Q: What is the target, and where does the binder sit?

A: It is a phosphopantetheine-binding protein from Streptomyces lincolnensis, possibly a single domain of it. The binder, a nanobody, sits on a mostly helical patch where hydrophobic side chains lie among charged ones.

Q: Here is the target: MDREFVEVVSSHLPFLNGRTLTASSSLRELGLDSMRSIDLLFALEDTFGASLPDEDLNDATFATAGSLWQALNAARTAAGAAGTAETAGSGT

And the starting nanobody: DVQLQESGGGLVQAGGSLRLSCAASGSLFGFFQVGWWRQAPGKEREFVARITVRGSIHLADSVKGRFTISIDSAENTLALQMNRLKPEDTAVYYCFAEGVMPYWGQGTQVTVSS

Backbone model:
């Protein structure tokens, strides 16, 4: 998982208590609740310049740090791919 | 810890309308999505409509053009306006809110007679 992702997620987990966040870490068990999860969603999207698709806005996506990272990273890749659909030579 | 309570179900003739409401004990904006599912006798629960935390609306193909989903933010209630009802719309309708875990209402019966 990206270092910046880990820092943002960790700041929304009141029960992390200095422990290392891993891909298997349960976000709800670490204190992620309803309002914190909305704050975390927008913080991650702002930080990484990407938006999760509506079908990923669910409890499964936010189950673990790993599942959340995978959804966010897929959204980043899809956004980049859409931007490269033009002919070669556009560059900018 | 979140409670959802549906109201507005009942018996209606085919072609008629009903409006379902769902009251929540917490802010509806604390969820990734809120919406409606339904279950007819002997069938699996099926998706009807949802609103995401971004305000995007999704409707099942079977209800598009007939059903409208909305949130009344002042009342903190989720609504489903159901028009041109058909006998196949007969089901128990469940309010649904999904955040870090799912929450379901108890359901309200909608019966459409031909």
């Amino acid at each position: 998982m990206d270092r910046e992702f880990v820092e943002v997620v960790s700041s929304h987990l009141p029960f992390l208590n200095g422990r290392t966040l891993t891909a298997s870490s349960s976000l709800r068990e670490l204190g992620l609740d309803s309002m914190r999860s909305i704050d975390l969603l927008f913080a991650l999207e702002d930080t990484f310049g990407a938006s999760l698709p509506d079908e990923d806005l669910n409890d499964a996506t936010f189950a673990t740090a790993g599942s959340l990272w995978q959804a966010l990273n897929a959204a980043r890749t899809a956004a980049g791919a859409a931007g490269t659909a033009e002919t070669a030579g556009s560059g900018t | 810890d979140v409670q959802l309570q549906e109201s507005g179900g009942g018996l209606v003739q085919a072609g008629g309308s009903l409006r379902l409401s769902c009251a929540a004990s917490g802010s509806l904006f604390g969820f990734f999505q809120v919406g409606w599912w339904r279950q007819a006798p002997g069938k699996e629960r099926e998706f009807v409509a949802r609103i995401t935390v971004r305000g995007s609306i999704h409707l099942a193909d079977s209800v598009k053009g007939r059903f409208t989903i909305s949130i009344d933010s002042a009342e903190n209630t989720l609504a489903l306006q159901m028009n041109r009802l058909k006998p196949e719309d007969t089901a128990v309708y469940y309010c649904f809110a999904e955040g870090v875990m799912p929450y379901w209402g108890q359901g309200t019966q909608v019966t459409v007679s031909s």

How are they numbered, and what is the evidence?

A: Numbering is sequential along each chain, not an antibody scheme. All structures and outcomes here are computed predictions, untested by experiment. Substitutions are always in the nanobody, and each round is compared with the current lead, initially the starting design.

Q: What does R54K+S56Y+V100F do?

A: In CDR2, Arg54 forms a salt bridge with target Glu45 and hydrogen-bonds to the target's Leu52 backbone, while Ser56 hydrogen-bonds to target Asp54. Val100, in CDR3, rests on target Leu32 and Asp33. The variant is predicted to bind far more weakly. No reliable pose emerges, and the loss cannot be assigned to one substitution.

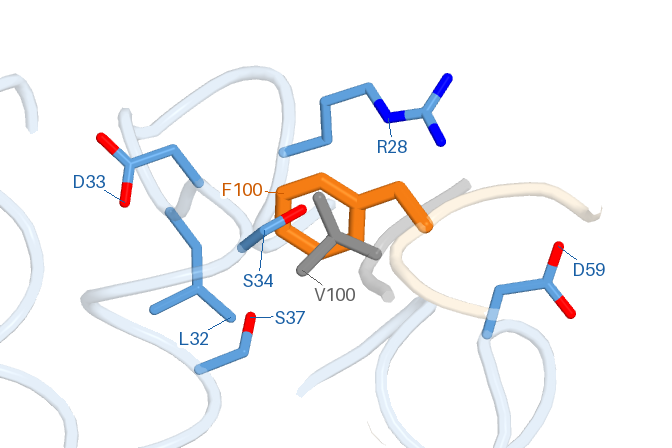
V100F near target Leu32, Asp33 and Ser37, with the old side chain gray, the new one orange and target residues blue. In every panel, a dashed line is a polar contact in that particular model; a bond that most other predictions lack is treated as absent in the text.

Q: And V53L?

A: Val53, in CDR2, lies against target Ile38. Predicted binding is about the same, so the current lead stays. Leucine also reaches target Phe42, but nanobody Phe32 loses target Ser37 and nanobody Glu98 loses a hydrogen bond, which may offset the gain.

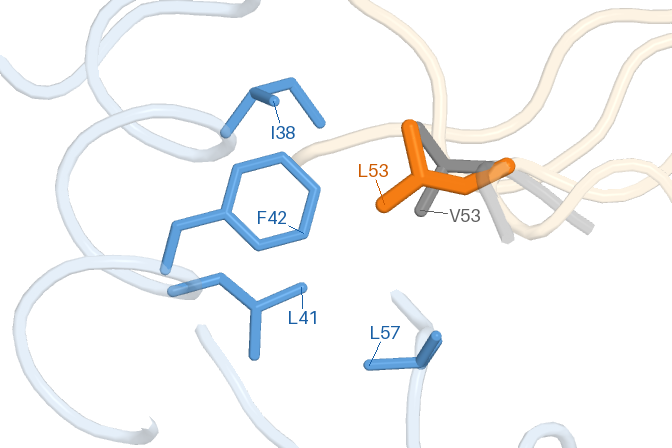
V53L with target Ile38, Leu41, Phe42 and Leu57.

Q: What about G99E?

A: Gly99, in CDR3, only grazes target Asn58 and Asp59. With glutamate, the nanobody is predicted to bind much more weakly. There is no dependable pose, but a longer, negative side chain could crowd this spot or repel target Asp59.

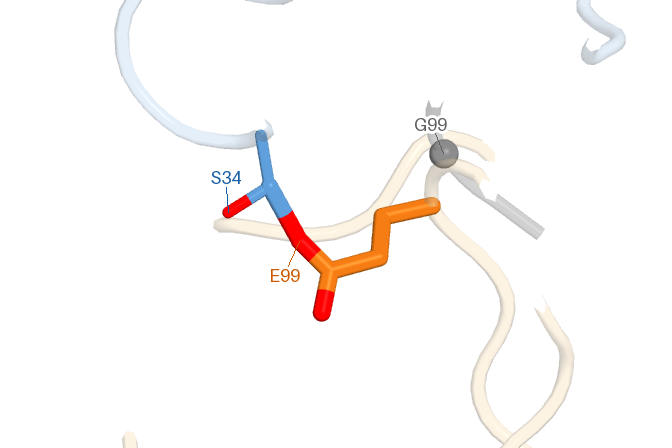
G99E beside target Ser34.

Q: And G99S, at the same position?

A: It replaces the same lightly touching glycine, and predicted binding is essentially unchanged, so it is not kept. Serine rests against target Ser34 and makes a backbone-to-backbone hydrogen bond with target Asp59. A small, neutral residue apparently fits without adding a net benefit.

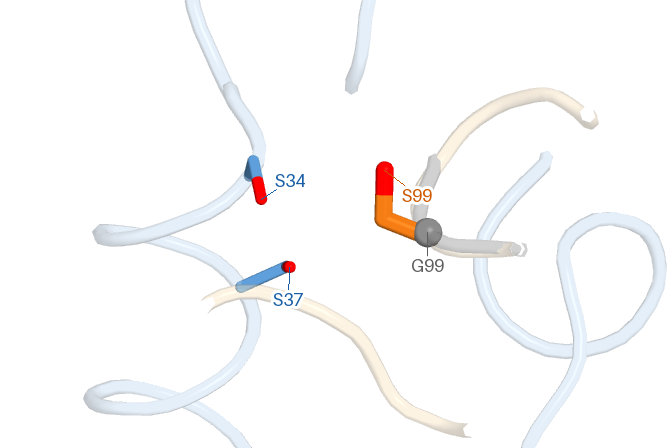
G99S with target Ser34 and Ser37.

Q: How does F32W+R54Q+E98Q fare?

A: Phe32, in CDR1, nestles among target Ser37, Ile38, Leu41, Leu57, Asn58 and Phe62. Arg54 pairs with target Glu45. Glu98, in CDR3, touches target Asn58 and Asp59, bonding to the latter's backbone despite their like charges. This combination is predicted to bind far more weakly and finds no convincing pose. A bulkier ring or the lost salt bridge could be responsible, but neither is isolated.

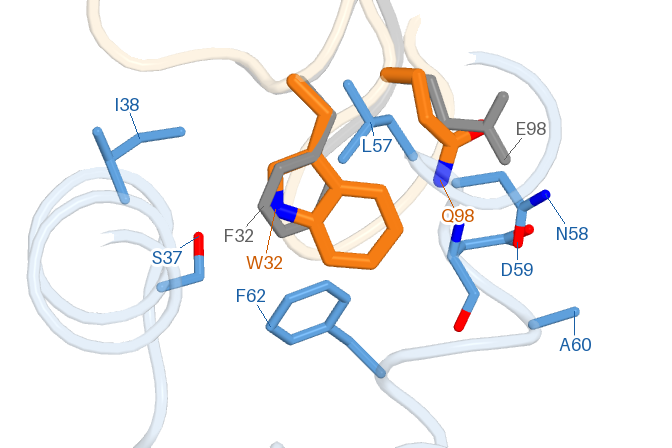
F32W and E98Q laid onto the earlier design's pose, with target Ile38, Leu57, Asn58, Asp59 and Phe62.

Q: What happens with H58Y?

A: His58, in CDR2, leans on target Asp54 and hydrogen-bonds to it. The tyrosine variant is predicted to bind more tightly and becomes the current lead. It makes the same kinds of contact, so the gain has no obvious cause; perhaps the longer ring places its hydrogen-bond donor better.

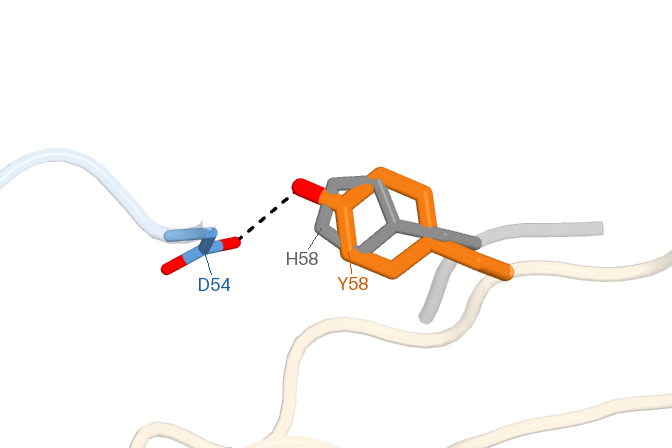
H58Y beside target Asp54.

Q: What about F29S+F32L+S56K?

A: Phe29, in CDR1, brushes target Met35 and Ile38, Phe32 occupies its mostly hydrophobic pocket, and Ser56 bonds to target Asp54. The result is predicted to bind more weakly. Ser29 only skims target Ile38, Leu32 of the nanobody misses target Ser37, and Lys56 hardly meets target Asp54 despite their opposite charges. Lost packing and the lost hydrogen bond may both contribute.

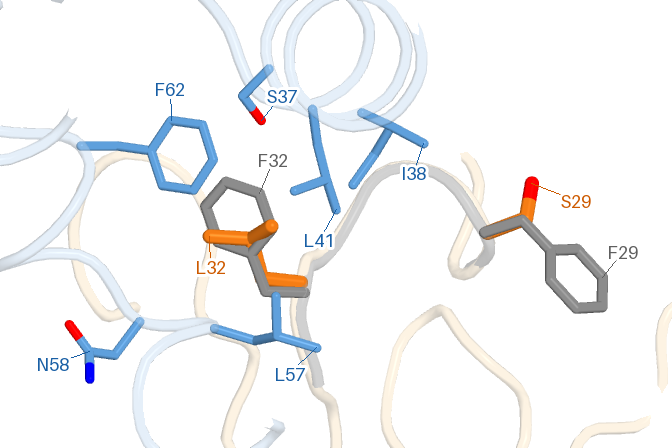
F32L and F29S with target Ser37, Ile38, Leu57 and Phe62.

Q: And G30I+F32H+Y58K?

A: Gly30, in CDR1, now sits lightly against target Ser34, Met35 and Ile38. Phe32 fills its pocket, and Tyr58 holds target Asp54. Together, the substitutions are predicted to make the nanobody bind much more weakly. No trustworthy pose results; disturbing both aromatic contacts while adding bulk at a glycine may be too much.

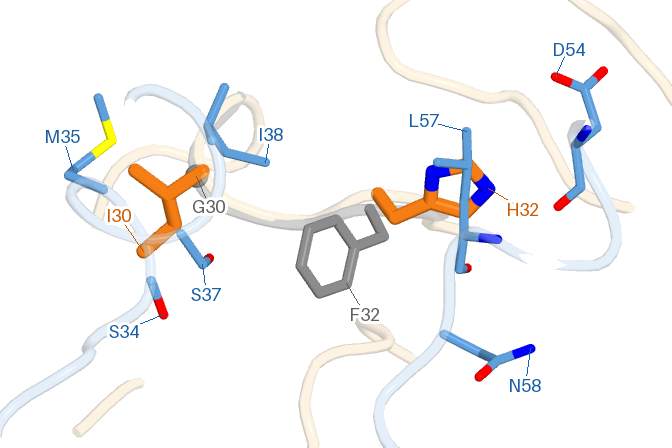
F32H and G30I laid onto the earlier design's pose, with target Ser34, Met35, Ile38 and Leu57.

Q: What does F31I do?

A: Phe31, in CDR1, makes only glancing contact with target Ser34 and Ile38. The variant is predicted to bind far more weakly. Isoleucine still grazes target Ile38, and nanobody Gln33 gains a hydrogen bond to the target's Asp54 backbone, so the contacts do not explain the drop. The ring might support the loop's shape.

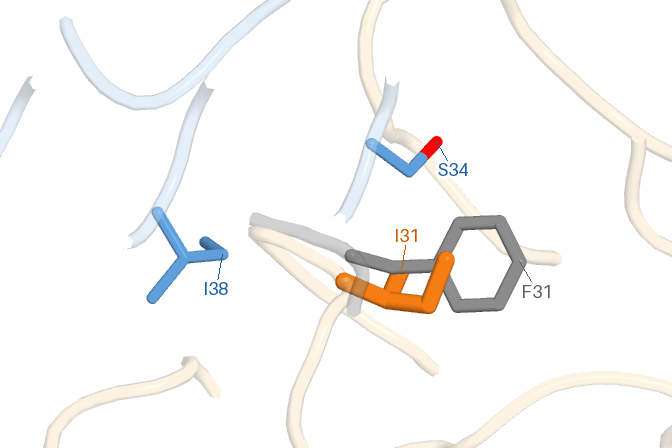
F31I with target Ser34 and Ile38.

Q: How about P102K?

A: Pro102, in CDR3, scarcely touches target Asp59 in the current lead. With lysine, the design is predicted to bind more tightly, and the substitution is carried forward. Lys102 lies against target Asp59, where a positive charge plausibly suits the carboxylate.

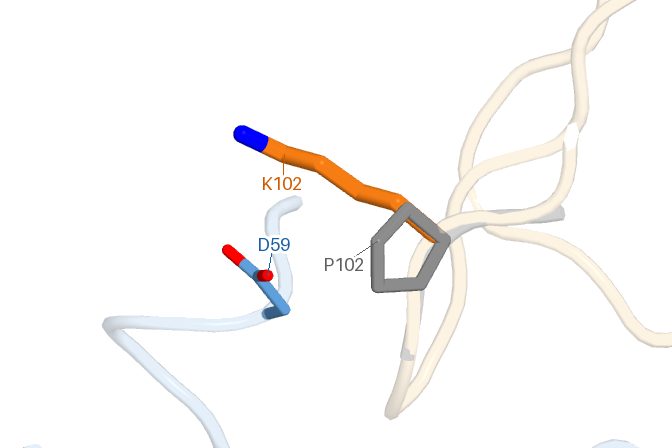
P102K beside target Asp59.

Q: What comes of F29S+E98D+M101E?

A: Phe29 brushes target Met35 and Ile38. Glu98 touches target Asn58 and bonds to the target's Asp59 backbone, close to that residue's negative charge. Met101, in CDR3, rests on target Arg28. This variant is predicted to bind more tightly, and all three substitutions join the current lead.

Glu101 keeps the packing, adds a salt bridge to target Arg28 and hydrogen-bonds to target Ser34. The shorter Asp98 has no steady target contact, while Ser29 touches as lightly as before. Nanobody Val100 trades target Leu32 for Arg28, Ser37 and Phe62. Better charge matching is a likely reason, though no single substitution can take the credit.

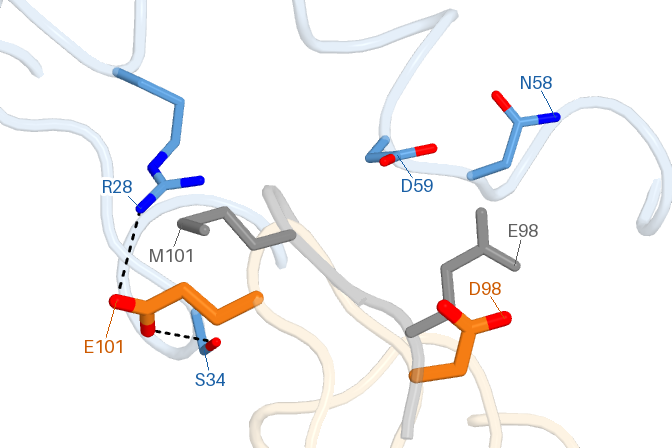
M101E and E98D with target Arg28, Ser34, Asn58 and Asp59.

Q: And F31T+S56L+G99H?

A: All the old contacts are now light: Phe31 with target Ser34 and Ile38, Ser56 with target Asp54, and Gly99 with target Asp59. The design is predicted to bind much more weakly. It has no reliable pose. Earlier rounds suggest that positions 31 and 99 are sensitive, but their shares here are unknown.

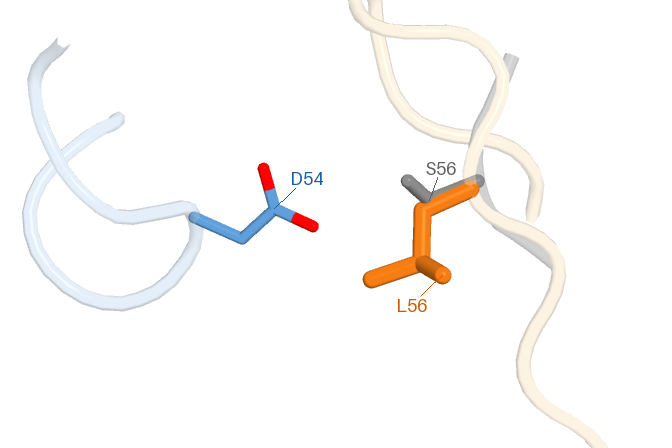
S56L laid onto the earlier design's pose, beside target Asp54.

Q: What does F32Y do?

A: Phe32 is surrounded by target Ser37, Ile38, Leu57, Asn58 and Phe62. Adding a hydroxyl gives a variant predicted to bind far more weakly. Tyrosine keeps those neighbors and hydrogen-bonds to target Ser37. However, nanobody Val100 loses target Ser37 and Phe62, Glu101 loses its bond to target Ser34, and Asp98 approaches the like-charged target Asp59. The hydroxyl seems to unseat CDR3, costing more than its hydrogen bond earns.

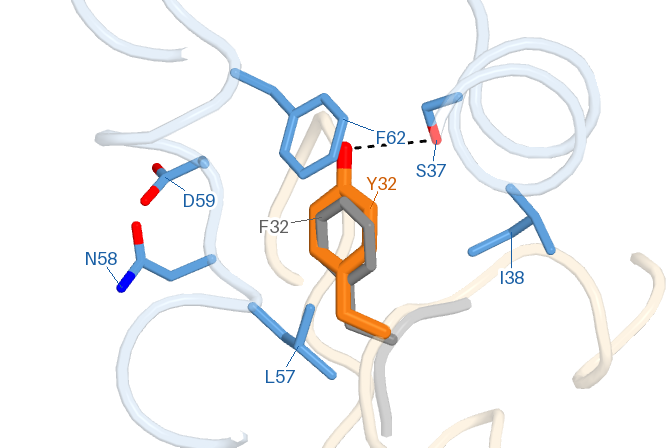
F32Y with target Ser37, Ile38, Leu57 and Phe62.

Q: What about Y58K alone?

A: Tyr58 both covers and hydrogen-bonds to target Asp54. With lysine, the nanobody is predicted to bind more weakly. Lys58 makes no lasting target contact, nanobody Arg50 replaces Arg54 as the salt-bridge partner of target Asp54, and Asp98 nears target Asp59. A flexible positive chain apparently cannot stand in for the ring.

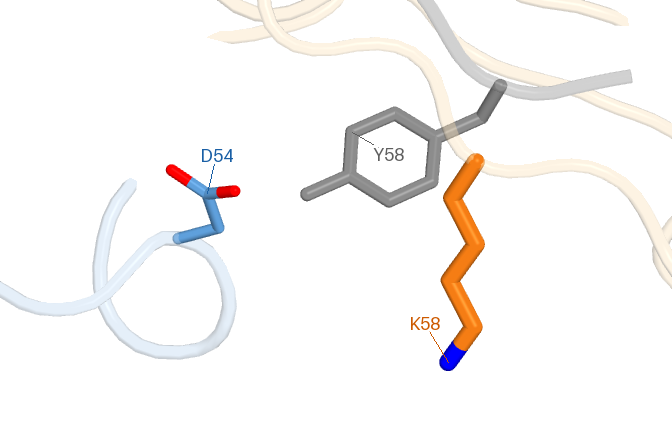
Y58K beside target Asp54.

Q: And Y58L?

A: This replaces the same tyrosine at target Asp54, and the variant is predicted to bind more weakly. Leucine also fails to keep contact, and the same arginine exchange occurs. Nanobody Gly30 and Gln33 gain hydrogen bonds, but Val100 loses target Arg28 and Ser37. Since histidine and tyrosine both hold the aspartate, the position probably needs a ring that can donate a hydrogen bond.

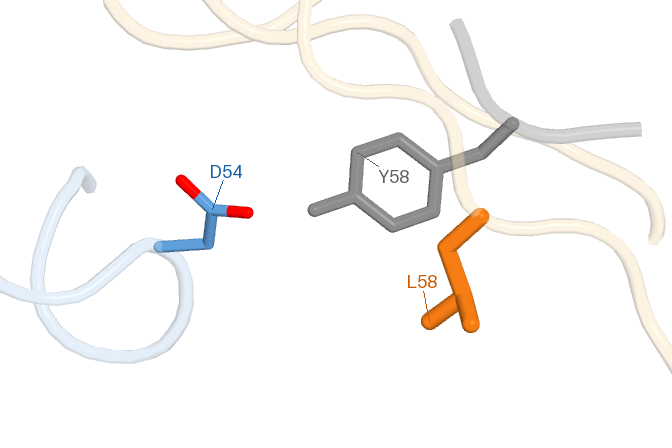
Y58L beside target Asp54.

Q: How does F32L fare by itself?

A: Phe32 again starts against target Ser37, Ile38, Leu57, Asn58 and Phe62. The leucine version is predicted to bind more weakly. It loses target Ser37, while nanobody Val53 loses target Phe42 and Val100 loses target Ser37 and Phe62. Nanobody Gly30, Gln33 and Arg54 gain contacts, apparently not enough. Leucine probably underfills the pocket and loosens the packing around it.

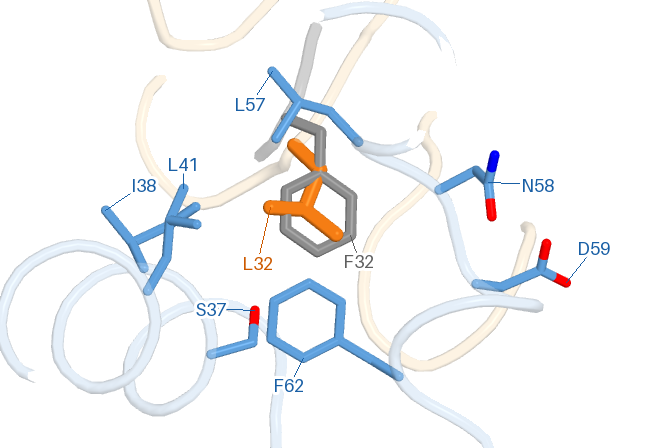
F32L with target Ser37, Ile38, Leu57 and Phe62.

Q: Which design is best overall?

A: The one carrying F29S+H58Y+E98D+M101E+P102K. It is predicted to bind far more tightly than the start, with a confidently modelled interface.

Its sequence is: DVQLQESGGGLVQAGGSLRLSCAASGSLSGFFQVGWWRQAPGKEREFVARITVRGSIYLADSVKGRFTISIDSAENTLALQMNRLKPEDTAVYYCFADGVEKYWGQGTQVTVSS

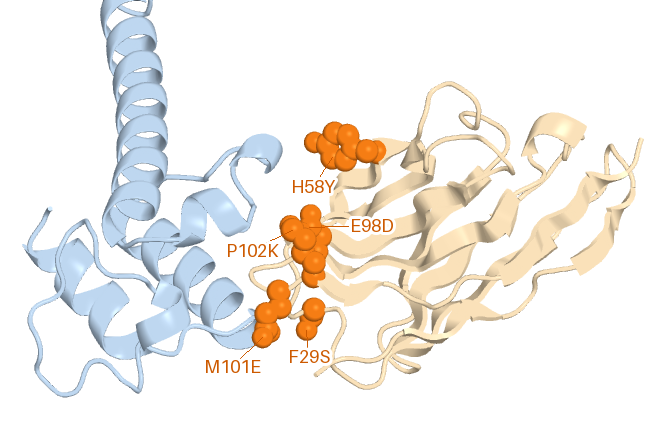
The whole final complex, target pale blue and nanobody pale orange, with side chains that differ from the start as orange spheres.

Q: What does this target want from a binder?

A: The predictions favor a hydrophobic center with matched charges around it. Phe32 fills the pocket formed by target Ser37, Ile38, Leu57, Asn58 and Phe62. It is flanked by Val53 on target Ile38 and Phe42, and by Val100 on target Arg28, Asp33, Ser37 and Phe62.

At the rim, they favor a hydrogen-bonding ring at position 58, best of all tyrosine among those tried, on target Asp54. In the final model, Arg54 forms salt bridges with target Glu45 and Asp54, Lys102 with target Asp59, and Glu101 with target Arg28, though the roles of Arg54 and Glu101 are never isolated.

They argue against shrinking Phe32 or giving it a hydroxyl, and against lysine or leucine at position 58. They also favor keeping Phe31, and a small, neutral residue at position 99, even though both positions make little contact with the target.